An arginine on a loop is the landmark of this site, with lysines and a second arginine nearby and, beside them, strands bearing valines, a methionine and a tyrosine. The target is an HNH endonuclease signature motif containing protein from Bacteroidales, possibly just one domain of it.

Target sequence: MATKQIKPIFGGAYEATEDGEIYSLKRKERRLMVGVVKASGYRMVVITVGRKKQYHNVHRLIAETFIPNPKNYREVNHKDGNKLNNAVANLEWVTASQNQLHAVTSGLRPSLKLNYEKASEIRELYASGNYTQREIAALFNVGKSLIADIINNKRWKRQD

Starting binder, a 64-residue minibinder: DDDFNFDEELIEYLARAAIKEGDGDEDAARELFKKYLEQNGIPFTPMLEEMFEAYLDDVEAEEQ

The predicted pose of the binder on its target:
Amino acid sequence: MATKQIKPIFGGAYEATEDGEIYSLKRKERRLMVGVVKASGYRMVVITVGRKKQYHNVHRLIAETFIPNPKNYREVNHKDGNKLNNAVANLEWVTASQNQLHAVTSGLRPSLKLNYEKASEIRELYASGNYTQREIAALFNVGKSLIADIINNKRWKRQD
Amino acid sequence: DDDFNFDEELIEYLARAAIKEGDGDEDAARELFKKYLEQNGIPFTPMLEEMFEAYLDDVEAEEQ
């Protein structure tokens, strides 16, 4: 049967688990770090590196530990929208615009103004296989033909 | 989003003083830290509780 993955972090002074937990190994007994839920809704823990305290969001620590990020995306999304569910299965690396796209699909944001950065993200969303052109058009509140033009490099042209 | 804004040097001093006075009794040290915060007009918050737990970790690691 599958075993829960546990990995050392910060030189082995701490551990991260596949279930979204952070443990301190600095005391005699392994200690679950309860952390603090910030106003943002994210759970944060205090990590000591050398003599300096660092404040780390748990979802980022878990994603950085367990989820490859070859495209070097900057943000981590909670797939179920529950910011306290930090299990690996619930996390994914995203861009800031992909995070906004998720919020737009929930009906909370106005349409986005397109530019070269957005066009690049539209291309990536389509290439992911997770969205149709129609779905992307609805999410950016633009016509499907504009999405098709971007995907075919007819608008906001990138240099190859 | 919200950042915590507190005097880290003062908090470290009070936490380490409480740990030393508690003399290996973590519960006593925690109650002393709360008392020292109160004496300094500093509310005991979940963030300061987490900071105190981090200083307990640090002191234990330093004693090895």

All structures and binding effects here are computed, not measured. The binder meets the target mainly through its third helix, with help from its N-terminal loop. Each step edits the best design so far and is compared with it, and every edited residue is the binder's.

Would leucine in place of Phe4, aspartate in place of Glu50 and proline in place of Ala54 raise or lower predicted binding? Lower it, most likely. The original residues cover the target's strands, including Val36, Met44 and Val46, and the variant has no reliable pose. Proline may disrupt the third helix where it meets Val46.

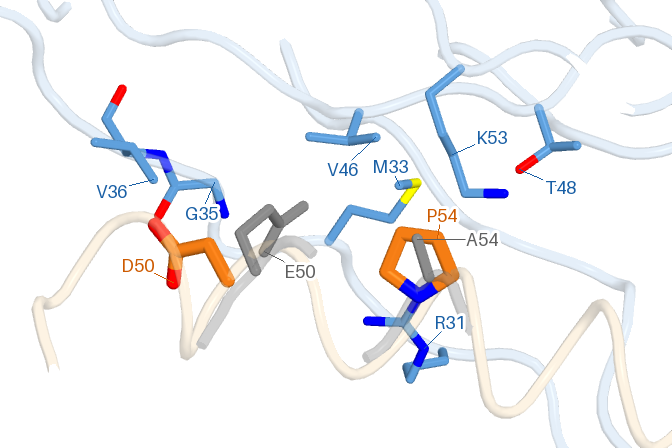
Asp50 and Pro54 overlaid on the earlier pose near target Val36 and Val46, with old side chains gray, new ones orange and the target blue. Throughout, dashed lines are the polar contacts of just the one model drawn; the description keeps to bonds found in a majority of the models.

Is the binder expected to bind better with aspartate in place of Glu53 and Glu60, and phenylalanine in place of Asp57? No, it is predicted to bind worse, and its placement is uncertain. Asp57 hydrogen-bonds to the target's Ser24 and forms salt bridges with Arg27 and Arg31. A phenyl ring can do neither, which may explain the loss.

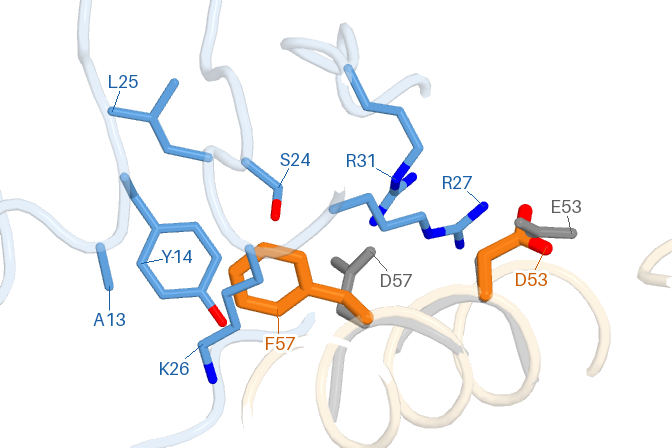
Phe57 and Asp53 overlaid near target Ser24, Arg27 and Arg31.

What is expected of aspartate in place of Glu26, lysine in place of Met51 and arginine in place of Tyr55? Binding is likely impaired. Met51 rests on the target's Val46, and the binder's Tyr55 on the target's Lys53. No clear pose emerges, but two new positive charges plausibly suit this basic surface poorly.

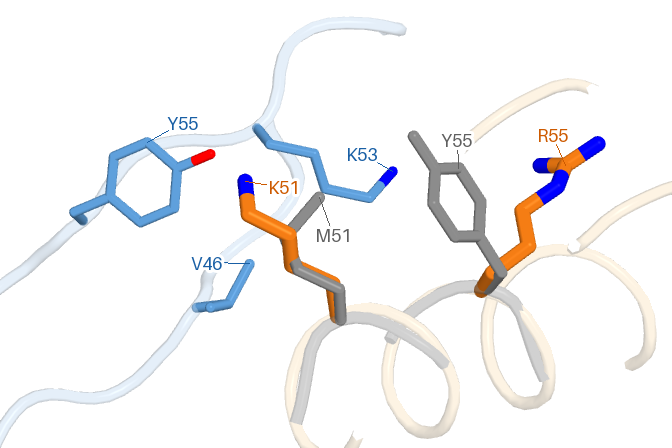
Lys51 and Arg55 overlaid near target Val46, Lys53 and Tyr55.

Would alanine in place of Glu53, phenylalanine in place of Tyr55 and serine in place of Glu60 raise or lower predicted binding? Neither; it would likely stay much the same, though the pose is doubtful. Both glutamates contact the target's Arg27, so those contacts may be dispensable, including Glu53's salt bridge.

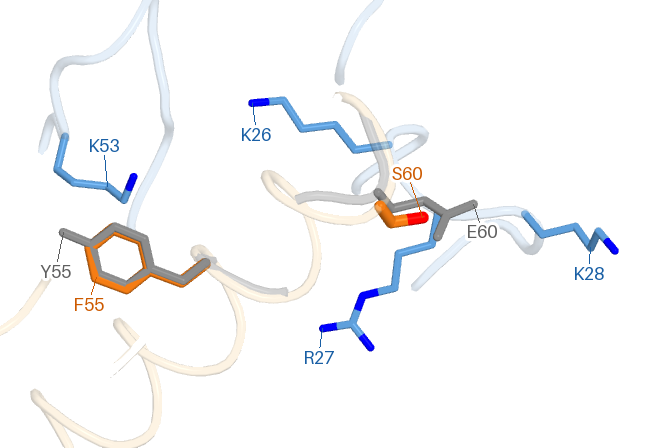
Ser60 and Phe55 with target Arg27 and Lys53.

Is modelled binding better with methionine in place of Phe4, threonine in place of Ile42 and valine in place of Leu56? Yes, it is predicted to be, and all three edits are kept. Phe4 lies against the target's Val36, Lys38 and Met44, whereas flexible Met4 settles on Met44 and Tyr55. Val56 keeps the contact with Arg27, and loop position 42 has no steady partner. The binder's Asp1 gains a salt bridge to Lys38, and its Arg30 no longer crowds Arg27. No single edit can be credited.

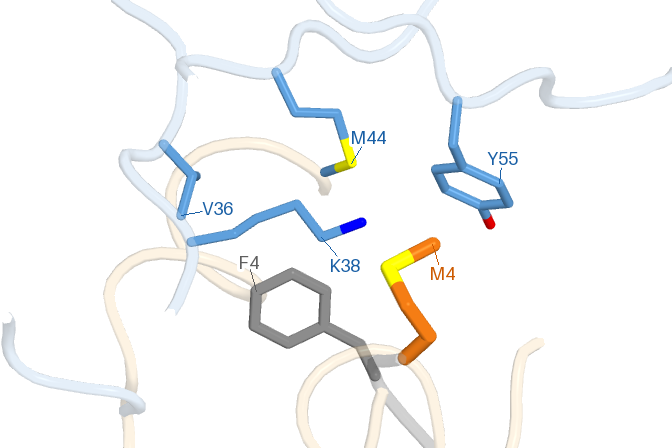
Met4 with target Val36, Lys38, Met44 and Tyr55.

What is the outlook for tyrosine in place of Glu8, leucine in place of Met51 and glutamate in place of Tyr55? Binding is predicted to be weaker. Tyr8, in the first helix, leans on the target's Tyr55, Leu51 keeps methionine's partners, and Glu55 trades packing on Lys53 for a salt bridge. The binder's Ala54 loses touch with that lysine, but the contacts offer no clear explanation.

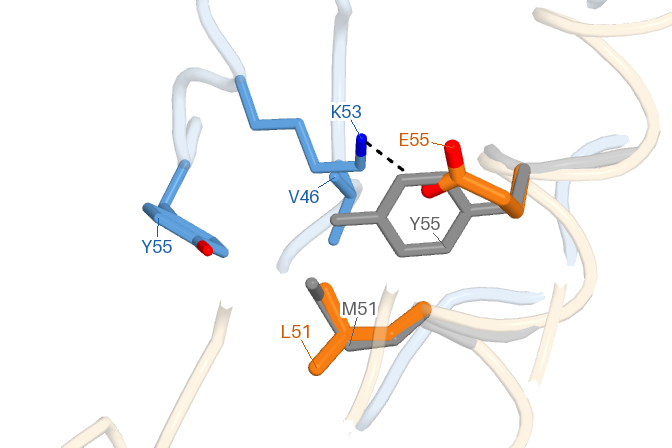
Leu51 and Glu55 near target Val46, Lys53 and Tyr55, with the old binder overlaid.

Would methionine in place of Phe6, aspartate in place of Pro46 and glutamate in place of Tyr55 raise or lower computed binding? Neither, most likely. Positions 6 and 46 are peripheral before and after, and Glu55 again pairs with the target's Lys53. The binder's Met47 gains the target's Val36, while Asp1 loses Lys38 and Met51 loses Val46, so the changes may cancel.

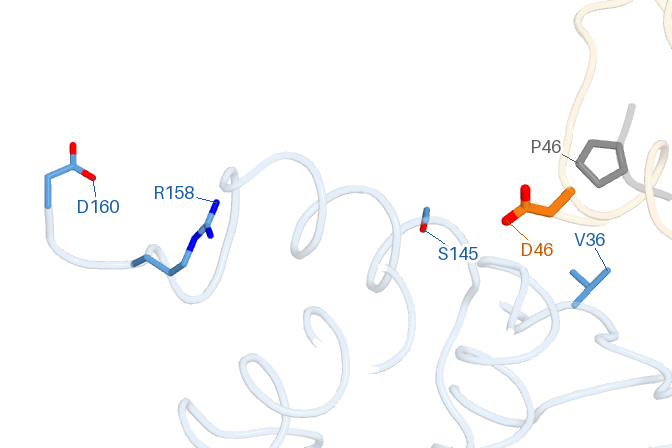
Asp46 with target Val36, Ser145 and Arg158.

Does the binder do better with glutamine in place of Glu60 and glycine in place of Ala61? No, predicted binding is about the same. Gln60 still rests on the target's Arg27, while Gly61 only grazes Lys26, which alanine packs against. Position 60 appears not to need its charge.

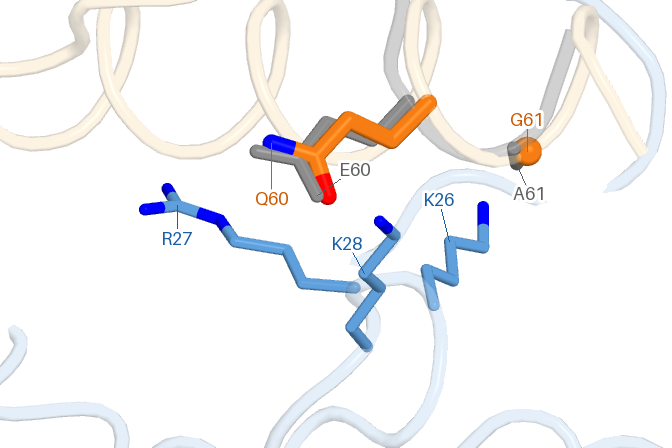
Gln60 and Gly61 with target Lys26, Arg27 and Lys28.

What is expected of isoleucine in place of Val56 and aspartate in place of Glu60? Binding is likely comparable. Both positions still lie against the target's Arg27, which seems to tolerate small changes in its neighbours' size.

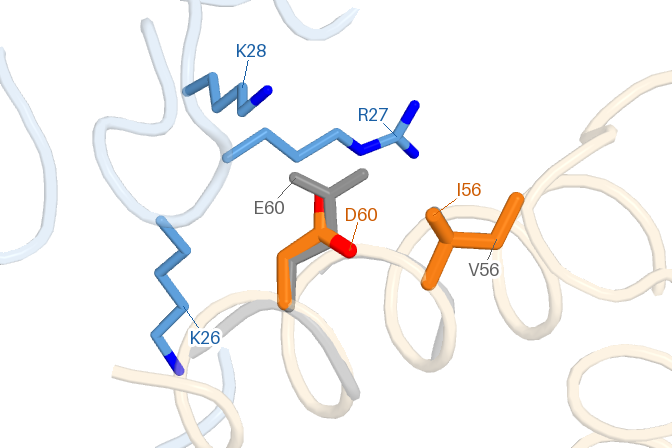
Asp60 and Ile56 with target Lys26, Arg27 and Lys28.

Would asparagine in place of Met47, isoleucine in place of Glu60 and leucine in place of Ala61 raise or lower predicted binding? Lower it sharply, most likely, with no dependable pose. Met47 covers the target's Met44 and Tyr55, a nonpolar patch that short, polar asparagine would fill badly. Since positions 60 and 61 accept other edits, Asn47 is the likeliest cause.

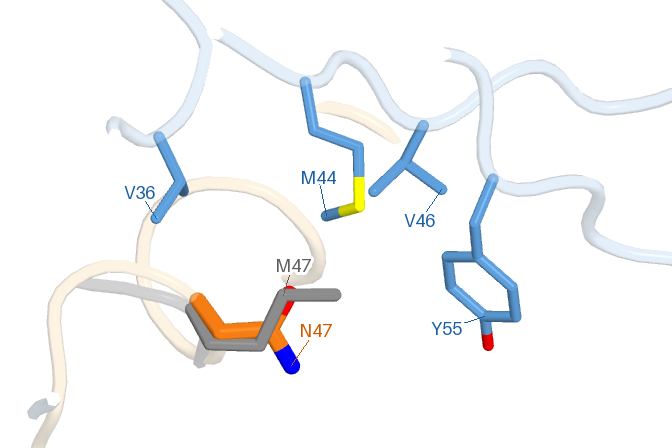
Asn47 overlaid near target Val36, Met44 and Tyr55.

Is computed binding better with asparagine in place of Asp3, tyrosine in place of Glu8 and glutamate in place of Asp58? No, it is predicted to be far worse, and the pose is unresolved. Asp3 and Glu8 only brush the target, but Asp58 bridges its Lys26 and Lys53 and hydrogen-bonds to Thr48. Glutamate may be too long for that network, although Tyr8, present in an earlier loss, is also suspect.

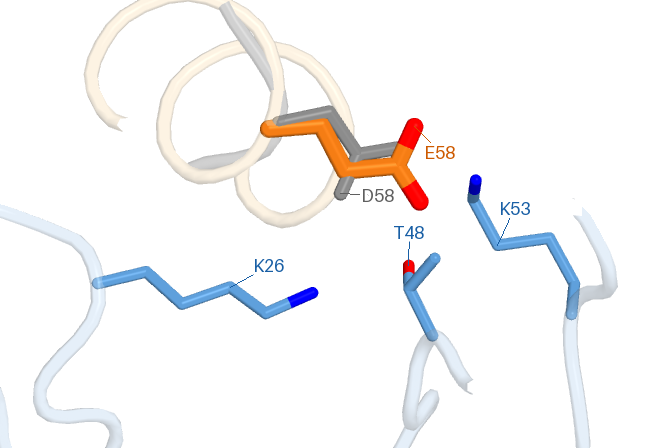
Glu58 overlaid near target Lys26, Thr48 and Lys53.

What is the outlook for lysine in place of Ala54 and threonine in place of Asp57? Binding is expected to be much impaired, with no trustworthy pose. Ala54 fits against the target's Val46 and Lys53, where lysine would add bulk and a repelling charge. Threonine cannot form Asp57's salt bridges. Either edit could be responsible.

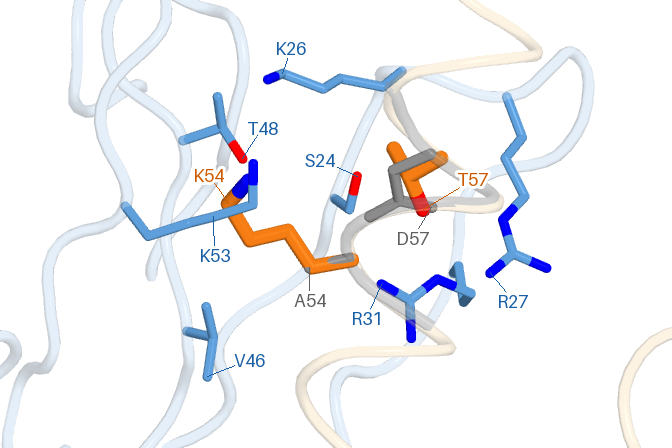
Thr57 and Lys54 overlaid near target Arg27, Arg31, Val46 and Lys53.

Would tyrosine in place of Asp57 and leucine in place of Gln64 raise or lower modelled binding? Lower it greatly, most likely, and the placement is unclear. Terminal Gln64 hydrogen-bonds to the backbone of the target's Lys26, which a leucine side chain cannot do. The heavier cost is probably exchanging Asp57's charge for a bulky ring beside two arginines.

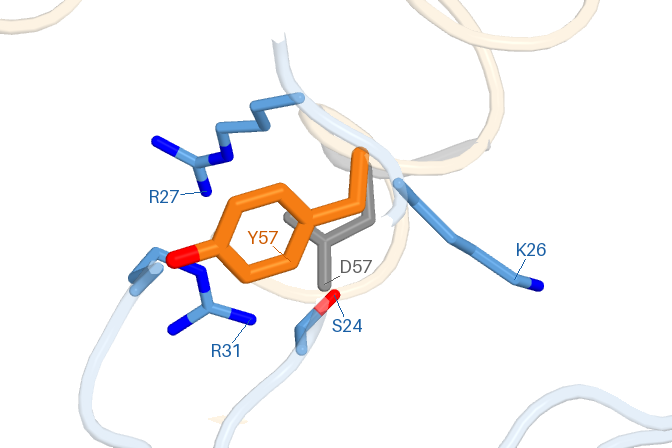
Tyr57 overlaid near target Ser24, Arg27 and Arg31.

Is the binder expected to bind better with glutamate in place of Phe6, aspartate in place of Glu53 and serine in place of Glu60? No, the prediction is far worse, without a settled pose. Phe6 scarcely reaches the target, and both glutamates contact its Arg27 but have been replaced before at no apparent cost. The contacts leave this unexplained; Glu6 or Asp53 might unsettle the binder's own fold.

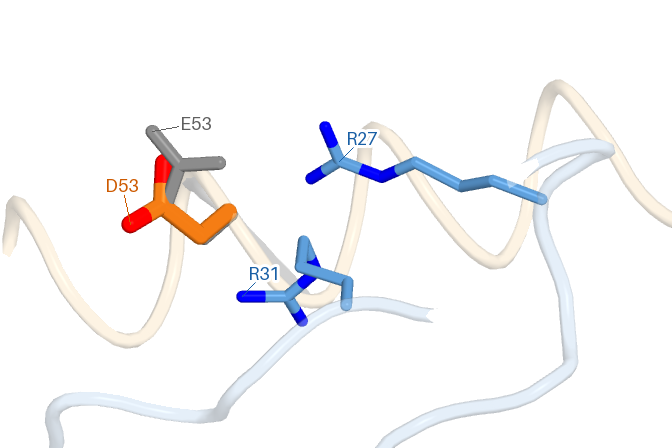
Asp53 overlaid near target Arg27 and Arg31.

What is expected of valine in place of Met51, leucine in place of Glu53 and glutamate in place of Ala61? Predicted binding is much improved, and these edits carry forward. Glu61 keeps alanine's packing on the target's Lys26 and adds a salt bridge. Leu53 gives up glutamate's bonds to Arg27 and only skims it. Val51 touches the target's Val46 and Tyr55 more lightly than methionine, while the binder's Met47 gains Val36. The new charge pair and a reseated helix may both contribute.

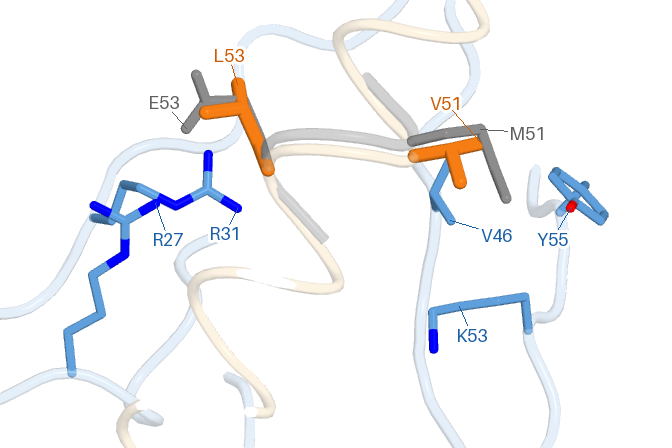
Val51 and Leu53 with target Arg27, Arg31, Val46 and Tyr55.

Would isoleucine in place of Pro46, tryptophan in place of Leu53 and histidine in place of Asp58 raise or lower predicted binding? Lower it steeply, most likely, leaving the pose in doubt. Pro46 and Leu53 make only glancing contacts. Histidine removes the negative charge between the target's Lys26 and Lys53, a plausible cause, though tryptophan's bulk could also matter.

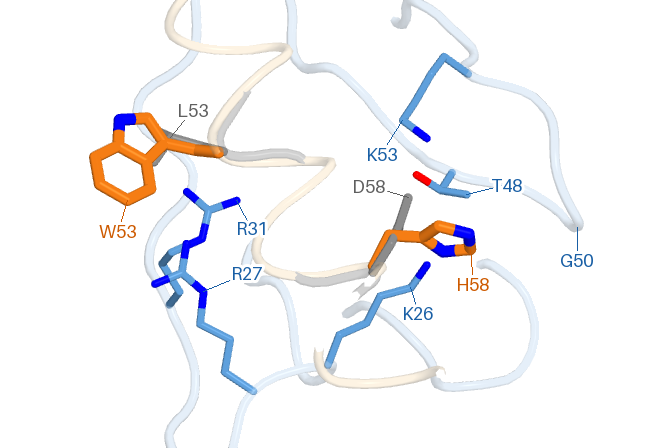
His58 and Trp53 overlaid near target Lys26, Arg27, Thr48 and Lys53.

Is modelled binding better with arginine in place of Tyr13 and asparagine in place of Glu49? Yes, the prediction improves, and both edits stay. These positions, in the first and third helices, have no steady contact with the target before or after, so the interface does not explain the gain.

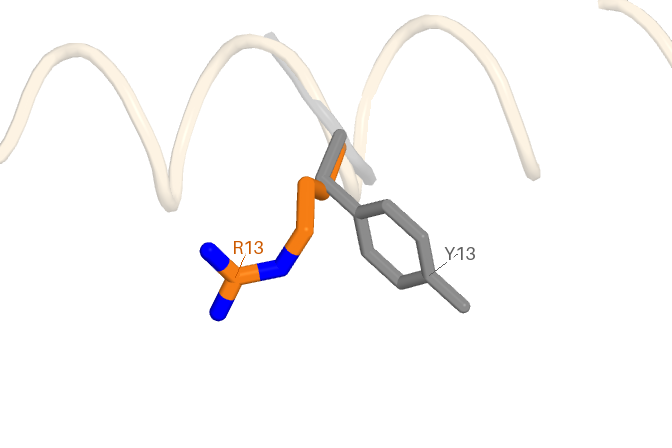
Arg13, with no target residue close enough to draw.

What is the outlook for tyrosine in place of Phe6, glutamate in place of Leu53 and aspartate in place of Glu60? Binding is predicted to be far weaker, with no reliable pose. Phe6 and Leu53 barely reach the target, and Asp60 has been tolerated beside its Arg27. Restoring Glu53 may undo part of the earlier gain, but Tyr6 could equally be at fault.

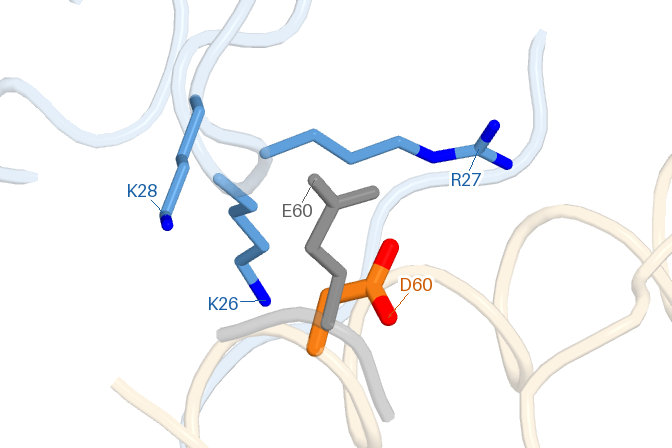
Asp60 with target Lys26, Arg27 and Lys28.

The best design overall carries Met4, Arg13, Thr42, Asn49, Val51, Leu53, Val56 and Glu61. It is predicted to bind far better than the start, with a confidently modelled interface.

Final sequence: DDDMNFDEELIERLARAAIKEGDGDEDAARELFKKYLEQNGTPFTPMLNEVFLAYVDDVEEEEQ

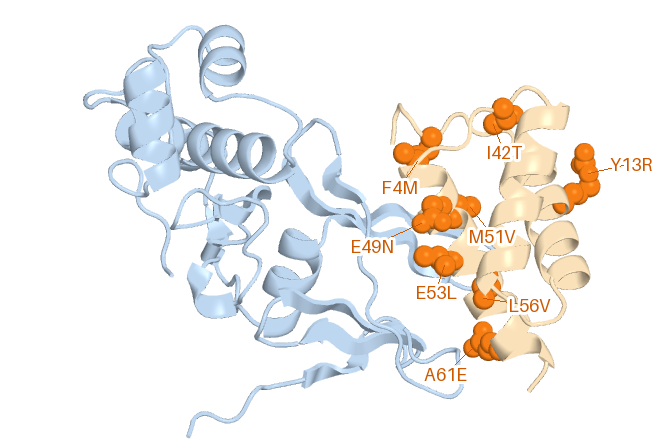
The final complex, with the target pale blue, the binder pale orange and side chains that differ from the start as orange spheres.

What does this target want from a binder? The predictions favor short acidic side chains at the heart of its basic patch: Asp57 facing the target's Ser24, Arg27 and Arg31, and Asp58 facing Lys26, Thr48 and Lys53. Every variant that replaces either loses ground, though always alongside other edits. Glu61 adds a further charge pair with Lys26.

Over the strands, the predictions favor nonpolar cover: Met47 across the target's Val36, Met44 and Tyr55, with Val51 and small Ala54 on Val46, and Met4 on Tyr55. Positions 55, 56 and 60 allow some variety, and position 53 does well with leucine, without a salt bridge. The edits to avoid, as far as these grouped changes show, are proline at 54, positive charges at 51, 54 or 55, a short polar residue at 47, and anything that displaces the two aspartates.